# Substitutions in a minibinder against a phenylalanine-tRNA ligase domain

The target is the tRNA-binding domain of the phenylalanine-tRNA ligase beta subunit from Chlamydia muridarum.

Target sequence: PDSLNTVVTGKVLSTSPHPDAERLSVAIVFDGKEERQIICGAPNCRAGIIVPVALPGAKIRNALGEVTTIKKSKIRGLESLGMCCGADELGFPHLQTGERGIFEFPENTPLGESAC

Starting binder sequence: MSSAEKARALRELIVREASAEGNEDVADEMAREVRDAVVAGDLDEARAIVKEYIPDTSAFAELLEDAVRHPGLLRRSVDDFLRRRAQ

Co-folded model of the target and the binder:
Amino acid sequence: PDSLNTVVTGKVLSTSPHPDAERLSVAIVFDGKEERQIICGAPNCRAGIIVPVALPGAKIRNALGEVTTIKKSKIRGLESLGMCCGADELGFPHLQTGERGIFEFPENTPLGESAC
Amino acid sequence: MSSAEKARALRELIVREASAEGNEDVADEMAREVRDAVVAGDLDEARAIVKEYIPDTSAFAELLEDAVRHPGLLRRSVDDFLRRRAQ
């Protein structure tokens, strides 16, 4: 099955501060099929943006530049069921525009479609 | 392994596992929090920060305990890593 490398377009529906980690946000993200709680650390994580969402099983580049597989996790006690990705985590650092953070798609981008 | 090598190994482990759970900014924050706990000598807090995504094996426990005994080494490793990423 080729679903193991899935990054899809998703919309951040809401954010709130993480109660135990000052620089983190708790985002509710709609991935085209369901709403997911995702813990996010990017400064541009805000309601209304359309972003690449790595679902559990997706392969991304980690902070060390290595390819790794996203899994369900807990971060400071709260579940994170995916990852909102920046361009470098998708392997396209040349698409970075402005400050480092989550890659933002245009407002009219269809949700739930491949973001790679 | 030397204590400096252990500190680098610990920082890399934290960053690798945290960035598989979140994004690069989450990994940066977890590294900062562990650095601060280790510098404060608070082994229990350091364990609590990462326990949900790093198994508490004897190898991990040794790295963390050594970092608490030599906190400047982990602080330097984390600070250097964060500086490089701020480029």

All structures and binding effects here come from computation, not from measurement.

## 1. E24R+D25Y

Both positions open the binder's helix 2. E24 touches target A63 and E89 and pairs with R100, but sits near the like charges of D88 and E89. Binder D25 rests on target G41 and A42. The mutant is flagged as probably tighter than the starting design and becomes the current lead.

R24 forms a salt bridge with target D88, while Y25 extends to target P43 and G101, hydrogen-bonding to the G101 backbone. Relieved repulsion and broader aromatic packing are both plausible reasons, and the pair cannot separate them.

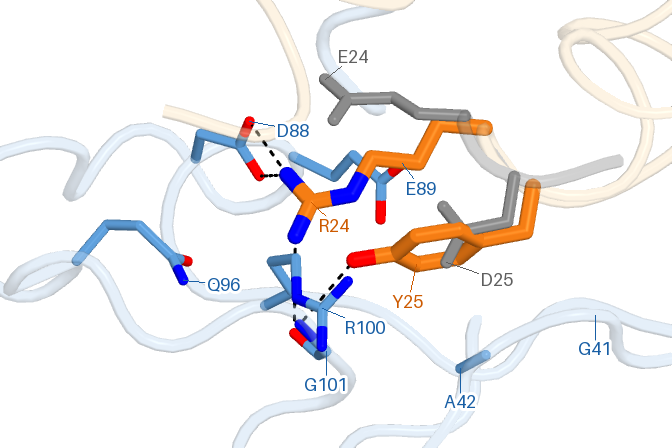
E24R+D25Y near target G41, A42, D88, E89 and G101, with old side chains gray, new ones orange and target residues blue. Dashes in these pictures mark polar contacts in a single prediction; the description keeps to bonds found in a majority of the models.

## 2. V26I

Binder V26, in helix 2, leans on target I75. V26I is likely neutral for binding relative to the current lead, so valine stays. The isoleucine also reaches target L24, I39 and C40, suggesting that this hydrophobic patch has room for an extra carbon but offers little reward for it.

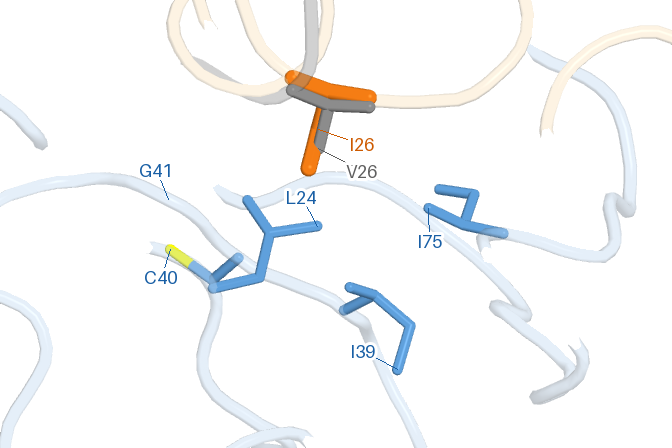
V26I beside target L24, I39, C40 and I75.

## 3. N23V

Binder N23 lies in the loop between helices 1 and 2, against target M83. The call for N23V is that predicted binding is sharply down. No reliable complex emerges, so there are no new contacts to read. A beta-branched side chain may suit the backbone geometry of this turn poorly.

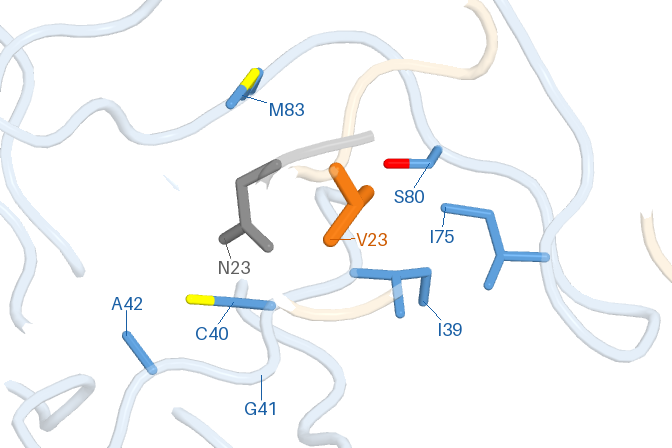
N23V with target I39, C40, I75 and M83.

## 4. E33P

Binder E33, in helix 2, forms a salt bridge with target R76. Following E33P, the complex is predicted to be less stable, and the binder cannot be placed with confidence. Proline removes both the charge and a backbone amide hydrogen, so it probably costs the ion pair and disturbs the helix.

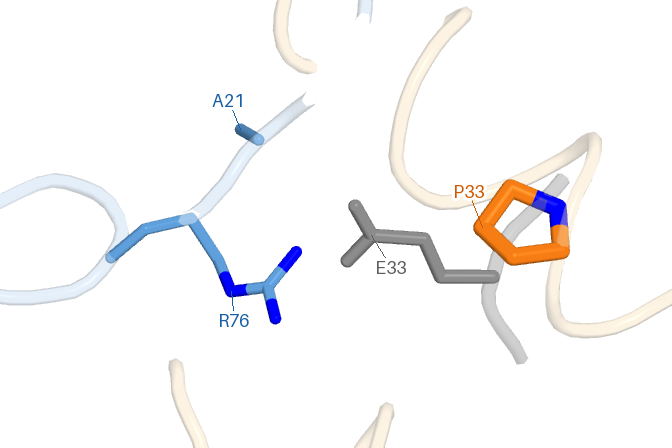
E33P near target A21 and R76.

## 5. E52Y

In the current lead, E52 of helix 3 holds target R76 through packing, a salt bridge and a hydrogen bond between backbones. E52Y shows a loss in computed affinity. The tyrosine still lies against R76, but both polar interactions disappear, perhaps because the bulky ring shifts the backbones out of register.

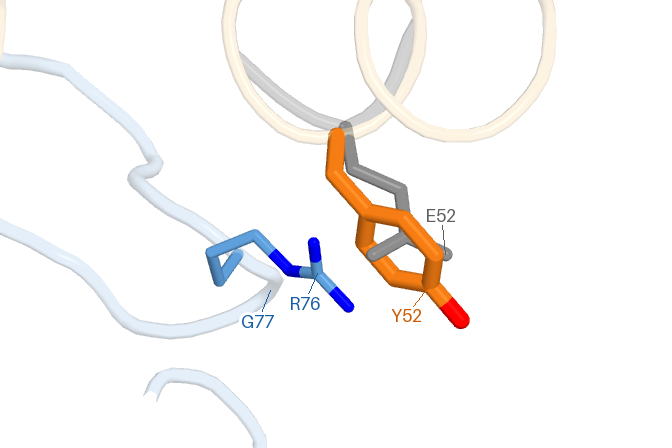
E52Y beside target R76 and G77.

## 6. D28E+A86T

Neither binder D28 in helix 2 nor A86 in helix 5 touches the target consistently. This mutant is probably tighter than the current lead, and both substitutions are carried forward.

E28 makes a salt bridge with target R100, plausibly thanks to its extra methylene, and T86 hydrogen-bonds to target D88. Binder Y25 also settles against R100, and binder N23 gains a hydrogen bond to the target C84 backbone. Either substitution could account for the gain.

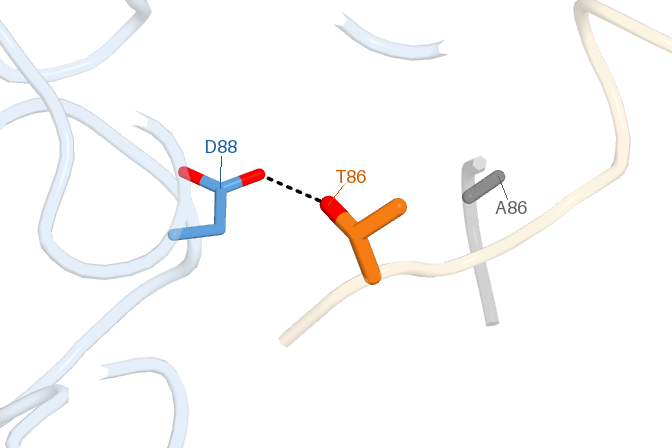
A86T near target D88, with the old binder laid onto the new pose.

## 7. V15I

Binder V15, in helix 1, contacts target A63 and L64. V15I is expected to be neutral for binding and is not kept. Isoleucine meets the same residues, so valine apparently supplies all the packing this target loop can use here.

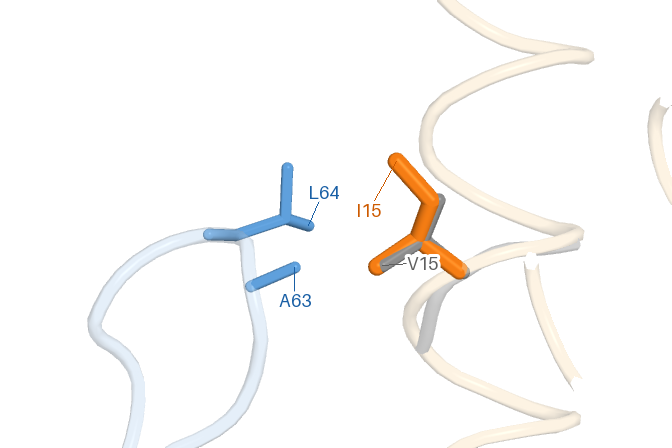
V15I against target A63 and L64.

## 8. E52F+Y53L

In helix 3, binder E52 now has packing and a backbone hydrogen bond with target R76, while its neighbor Y53 covers target I75 and R76. Predicted binding for the double mutant is far down.

F52 lies against target K74 without the backbone bond, and L53 has no lasting contact. Helix 3 seems to lose its grip on the target loop, though the blame cannot be divided between the substitutions.

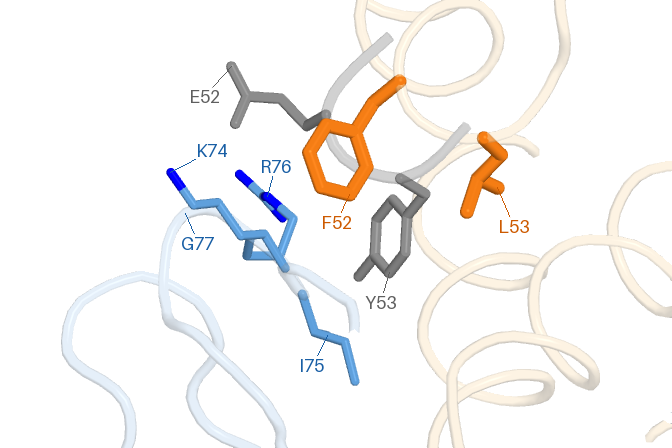
E52F+Y53L with target K74, I75, R76 and G77, the old binder superposed on the new pose.

## 9. E52G

This substitution removes the binder side chain that rests on target R76. Following E52G, the modelled complex is about equally stable, and the current lead stands. Glycine preserves the backbone hydrogen bond to R76, which both aromatic mutants lose. That bond probably matters more here than the glutamate side chain does.

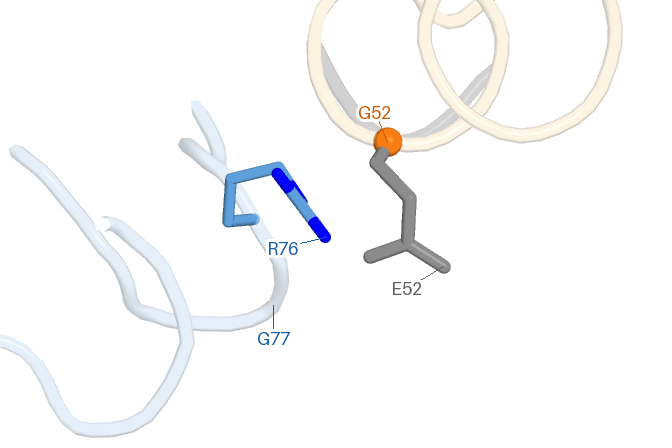
E52G next to target R76 and G77.

## 10. E21N+E29D

Binder E21, at the end of helix 1, touches target S73 and I75. Binder E29, in helix 2, contacts target R23 and L24, pairing with the arginine and hydrogen-bonding to the target E22 backbone. The mutant shows a large loss in predicted affinity.

N21 retains only target S73 and D29 only target L24, and binder E28 loses its salt bridge too. Both new side chains are shorter, so inadequate reach is a reasonable explanation, although neither is tested alone.

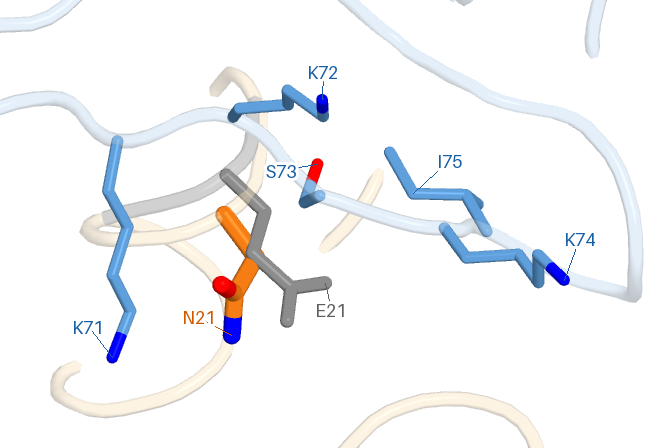
E21N alongside target K71, S73 and I75.

## 11. Y53E

Binder Y53 lays its ring over target I75 and R76. Y53E is flagged as probably looser than the current lead. The glutamate only grazes target K74, I75 and R76, and helix 1 loses contacts with target A63, L64 and K71. An acid near these basic residues evidently does not replace the aromatic packing, which L53 also fails to provide.

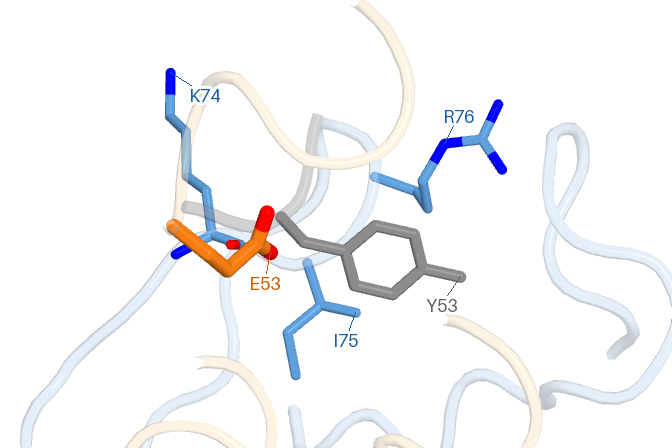
Y53E near target K74, I75 and R76, with the old binder overlaid on the new pose.

## 12. R32D

Binder R32, in helix 2, lies against target R23 despite their like charges. R32D is likely very detrimental to binding, and no trustworthy pose results. Charge alone would suggest the opposite. The long arginine may supply useful packing, and aspartate, a poor helix former, may also clash electrostatically with the binder's own E28 and E29.

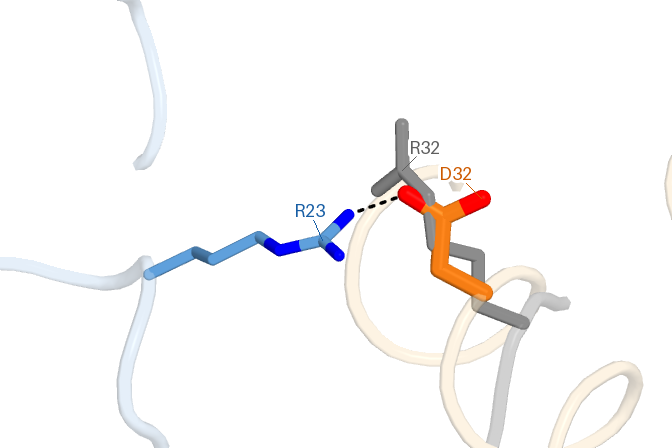
R32D beside target R23.

## 13. R11G+E17V

In helix 1, binder R11 just brushes target L64, and binder E17 has no regular partner on the target. The computed call is that binding is steeply down.

Neither new residue engages the target, so their own contacts do not explain the result. Binder E12, V15 and A20 all lose interactions, which would fit glycine and valine weakening the helix that presents them.

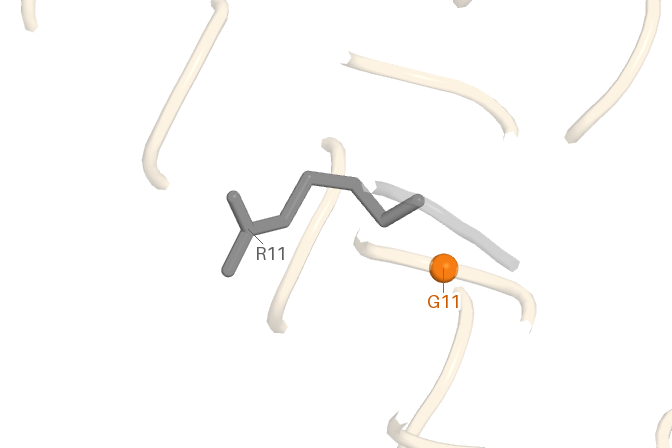
R11G with the old binder laid onto the new pose and no target residue close enough to draw.

## 14. N23G

Binder N23, in the loop, touches target M83 and now hydrogen-bonds to the target C84 backbone. Following N23G, the complex is predicted to be more stable, and this mutant becomes the current lead.

Glycine barely reaches target M83 and E89, so added contact is not the reason. Taken with N23V, the result suggests a tight turn that benefits from glycine's small size and backbone freedom.

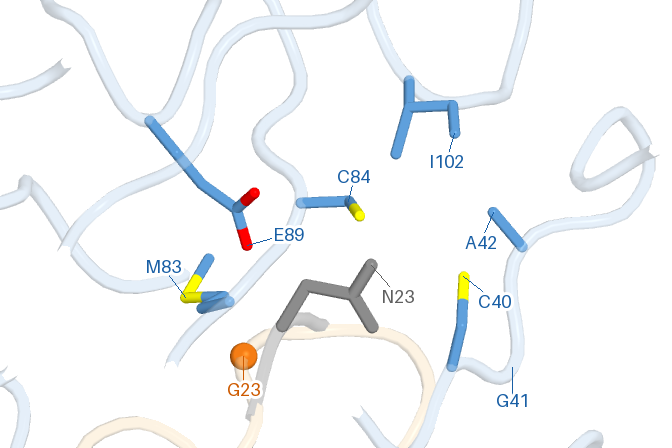
N23G among target G41, M83, C84 and E89.

## 15. R32G+T86E

Binder R32 still rests on target R23, while binder T86 has no persistent contact in the current lead. The mutant shows a large loss in modelled affinity.

Neither new residue holds the target, and binder E29 loses its salt bridge with target R23 and its bond to the target E22 backbone. Together with R32D, this hints that R32 supports that part of the interface, but T86E may contribute.

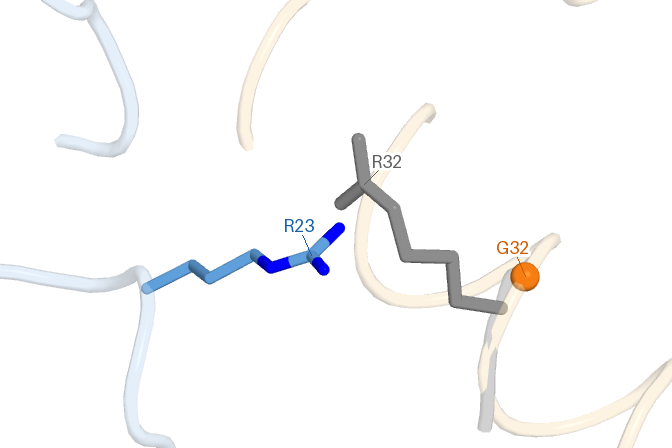
R32G opposite target R23.

## 16. E33I

Binder E33 pairs with target R76. E33I comes out as probably much looser than the current lead. Isoleucine only skims target A21 and R76, and R76 also loses its backbone bond to binder E52 and its packing with binder Y53. As proline is also unfavorable here, the glutamate may serve to position R76 for helix 3.

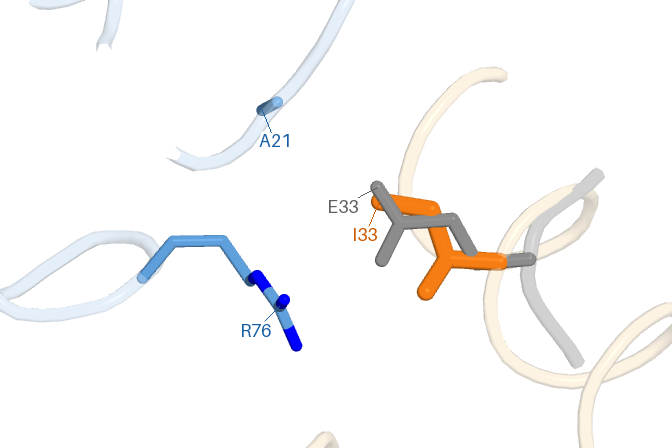
E33I with target A21 and R76.

## 17. G22L+E29Y

Binder G22, in the loop, lightly touches target I75 and M83, and binder E29 engages target E22, R23 and L24. The pair is likely to be strongly detrimental to binding.

L22 settles on target I75 and Y29 on target A21 and R23, but the polar bonds of E29 vanish, as does the backbone bond from binder A20 to target K71. The missing salt bridge, a crowded turn or both could be responsible.

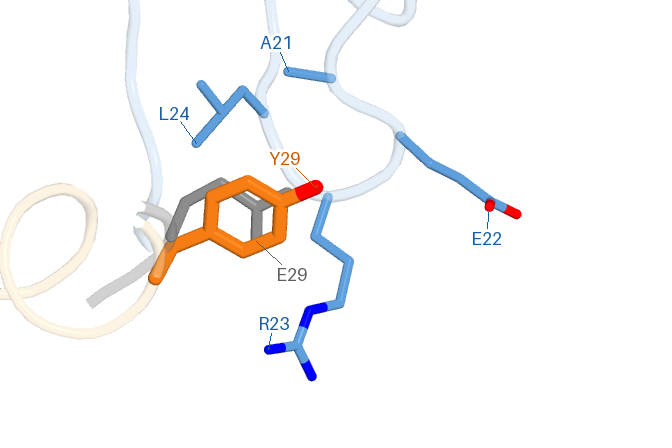
E29Y near target A21, E22, R23 and L24.

## 18. A20I+Y25G

Binder A20, in helix 1, shares a backbone hydrogen bond with target K71. Binder Y25 spreads over target G41, A42, P43, R100 and G101. Here the prediction is that binding is far down.

I20 keeps its bond and adds packing with K71, whereas G25 hardly meets the target and binder E28 loses target R100. Removing the ring is the likelier cause, though no single substitution confirms it.

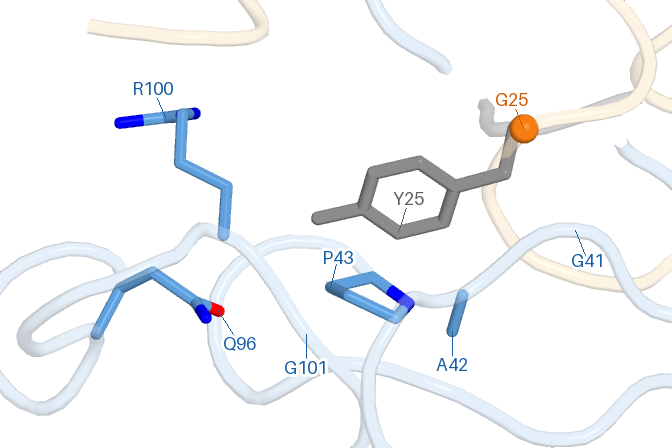
Y25G with target G41, A42, P43, R100 and G101.

## 19. R24N

In the current lead, binder R24 retains only a hydrogen bond from its backbone to target E89. Following R24N, the modelled complex is more stable, and the substitution is kept.

N24 preserves that bond, nestles against target N62, A63 and E89, and adds hydrogen bonds to E89 and the A63 backbone. Elsewhere, binder S19 bonds to target N62 and binder R85 pairs with target D88. A compact, neutral amide seems to fit this polar site better than a long arginine.

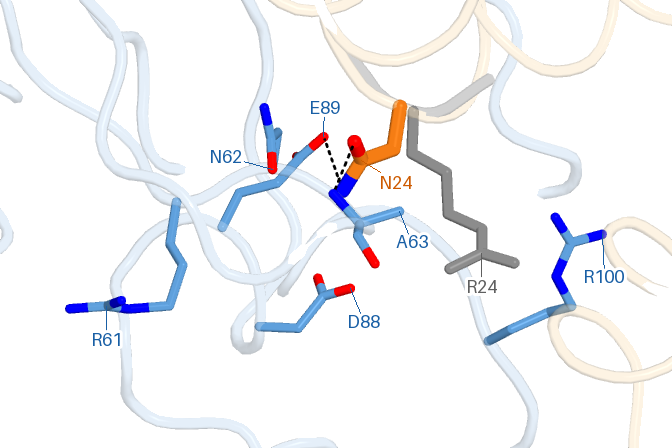
R24N among target N62, A63, D88 and E89.

## What the target wants from a binder

The best design is mutant 19, which carries N23G+E24N+D25Y+D28E+A86T relative to the start. It is predicted to bind far better than the starting design, with a confidently modelled interface.

Final binder sequence: MSSAEKARALRELIVREASAEGGNYVAEEMAREVRDAVVAGDLDEARAIVKEYIPDTSAFAELLEDAVRHPGLLRRSVDDFLRRRTQ

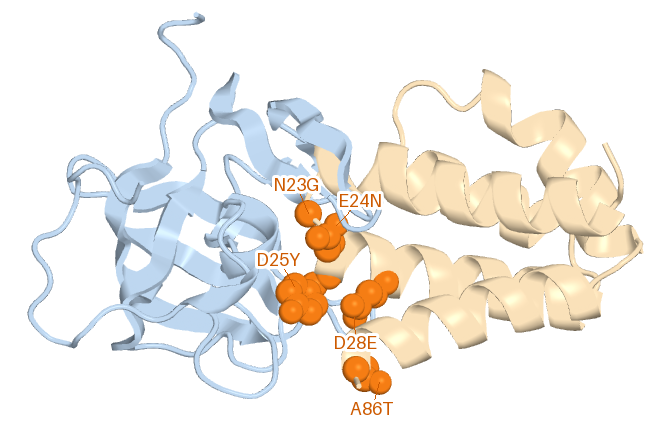
The whole final complex, with the target pale blue, the binder pale orange and side chains that differ from the start as orange spheres.

The predictions favor an interface built around the binder's helix 2 and the turn leading into it. They prefer glycine at binder position 23 and a small hydrogen-bonding amide at 24, facing target A63 and E89. Tyrosine at 25 covers the target surface from G41 to P43 and around G101, although its support comes from paired substitutions.

Target arginines are best met by glutamates: binder E28 with target R100, binder E29 with target R23, and binder E33 with target R76. Of these, only E33 is tested in isolation. The predictions also favor keeping binder R32 despite the neighboring positive charge, an aromatic ring at 53 over target I75 and R76, and a residue at 52 that preserves the backbone bond to R76. Valine suffices at binder positions 15 and 26, while binder E21 reaches target K71 and S73 from helix 1.

On the binder, the predictions argue against valine at 23, aromatic bulk at 52, and shortening or replacing the glutamates at 21, 29 and 33. Proline or glycine within helices 1 and 2 also accompanies predicted losses, even at a position that scarcely touches the target.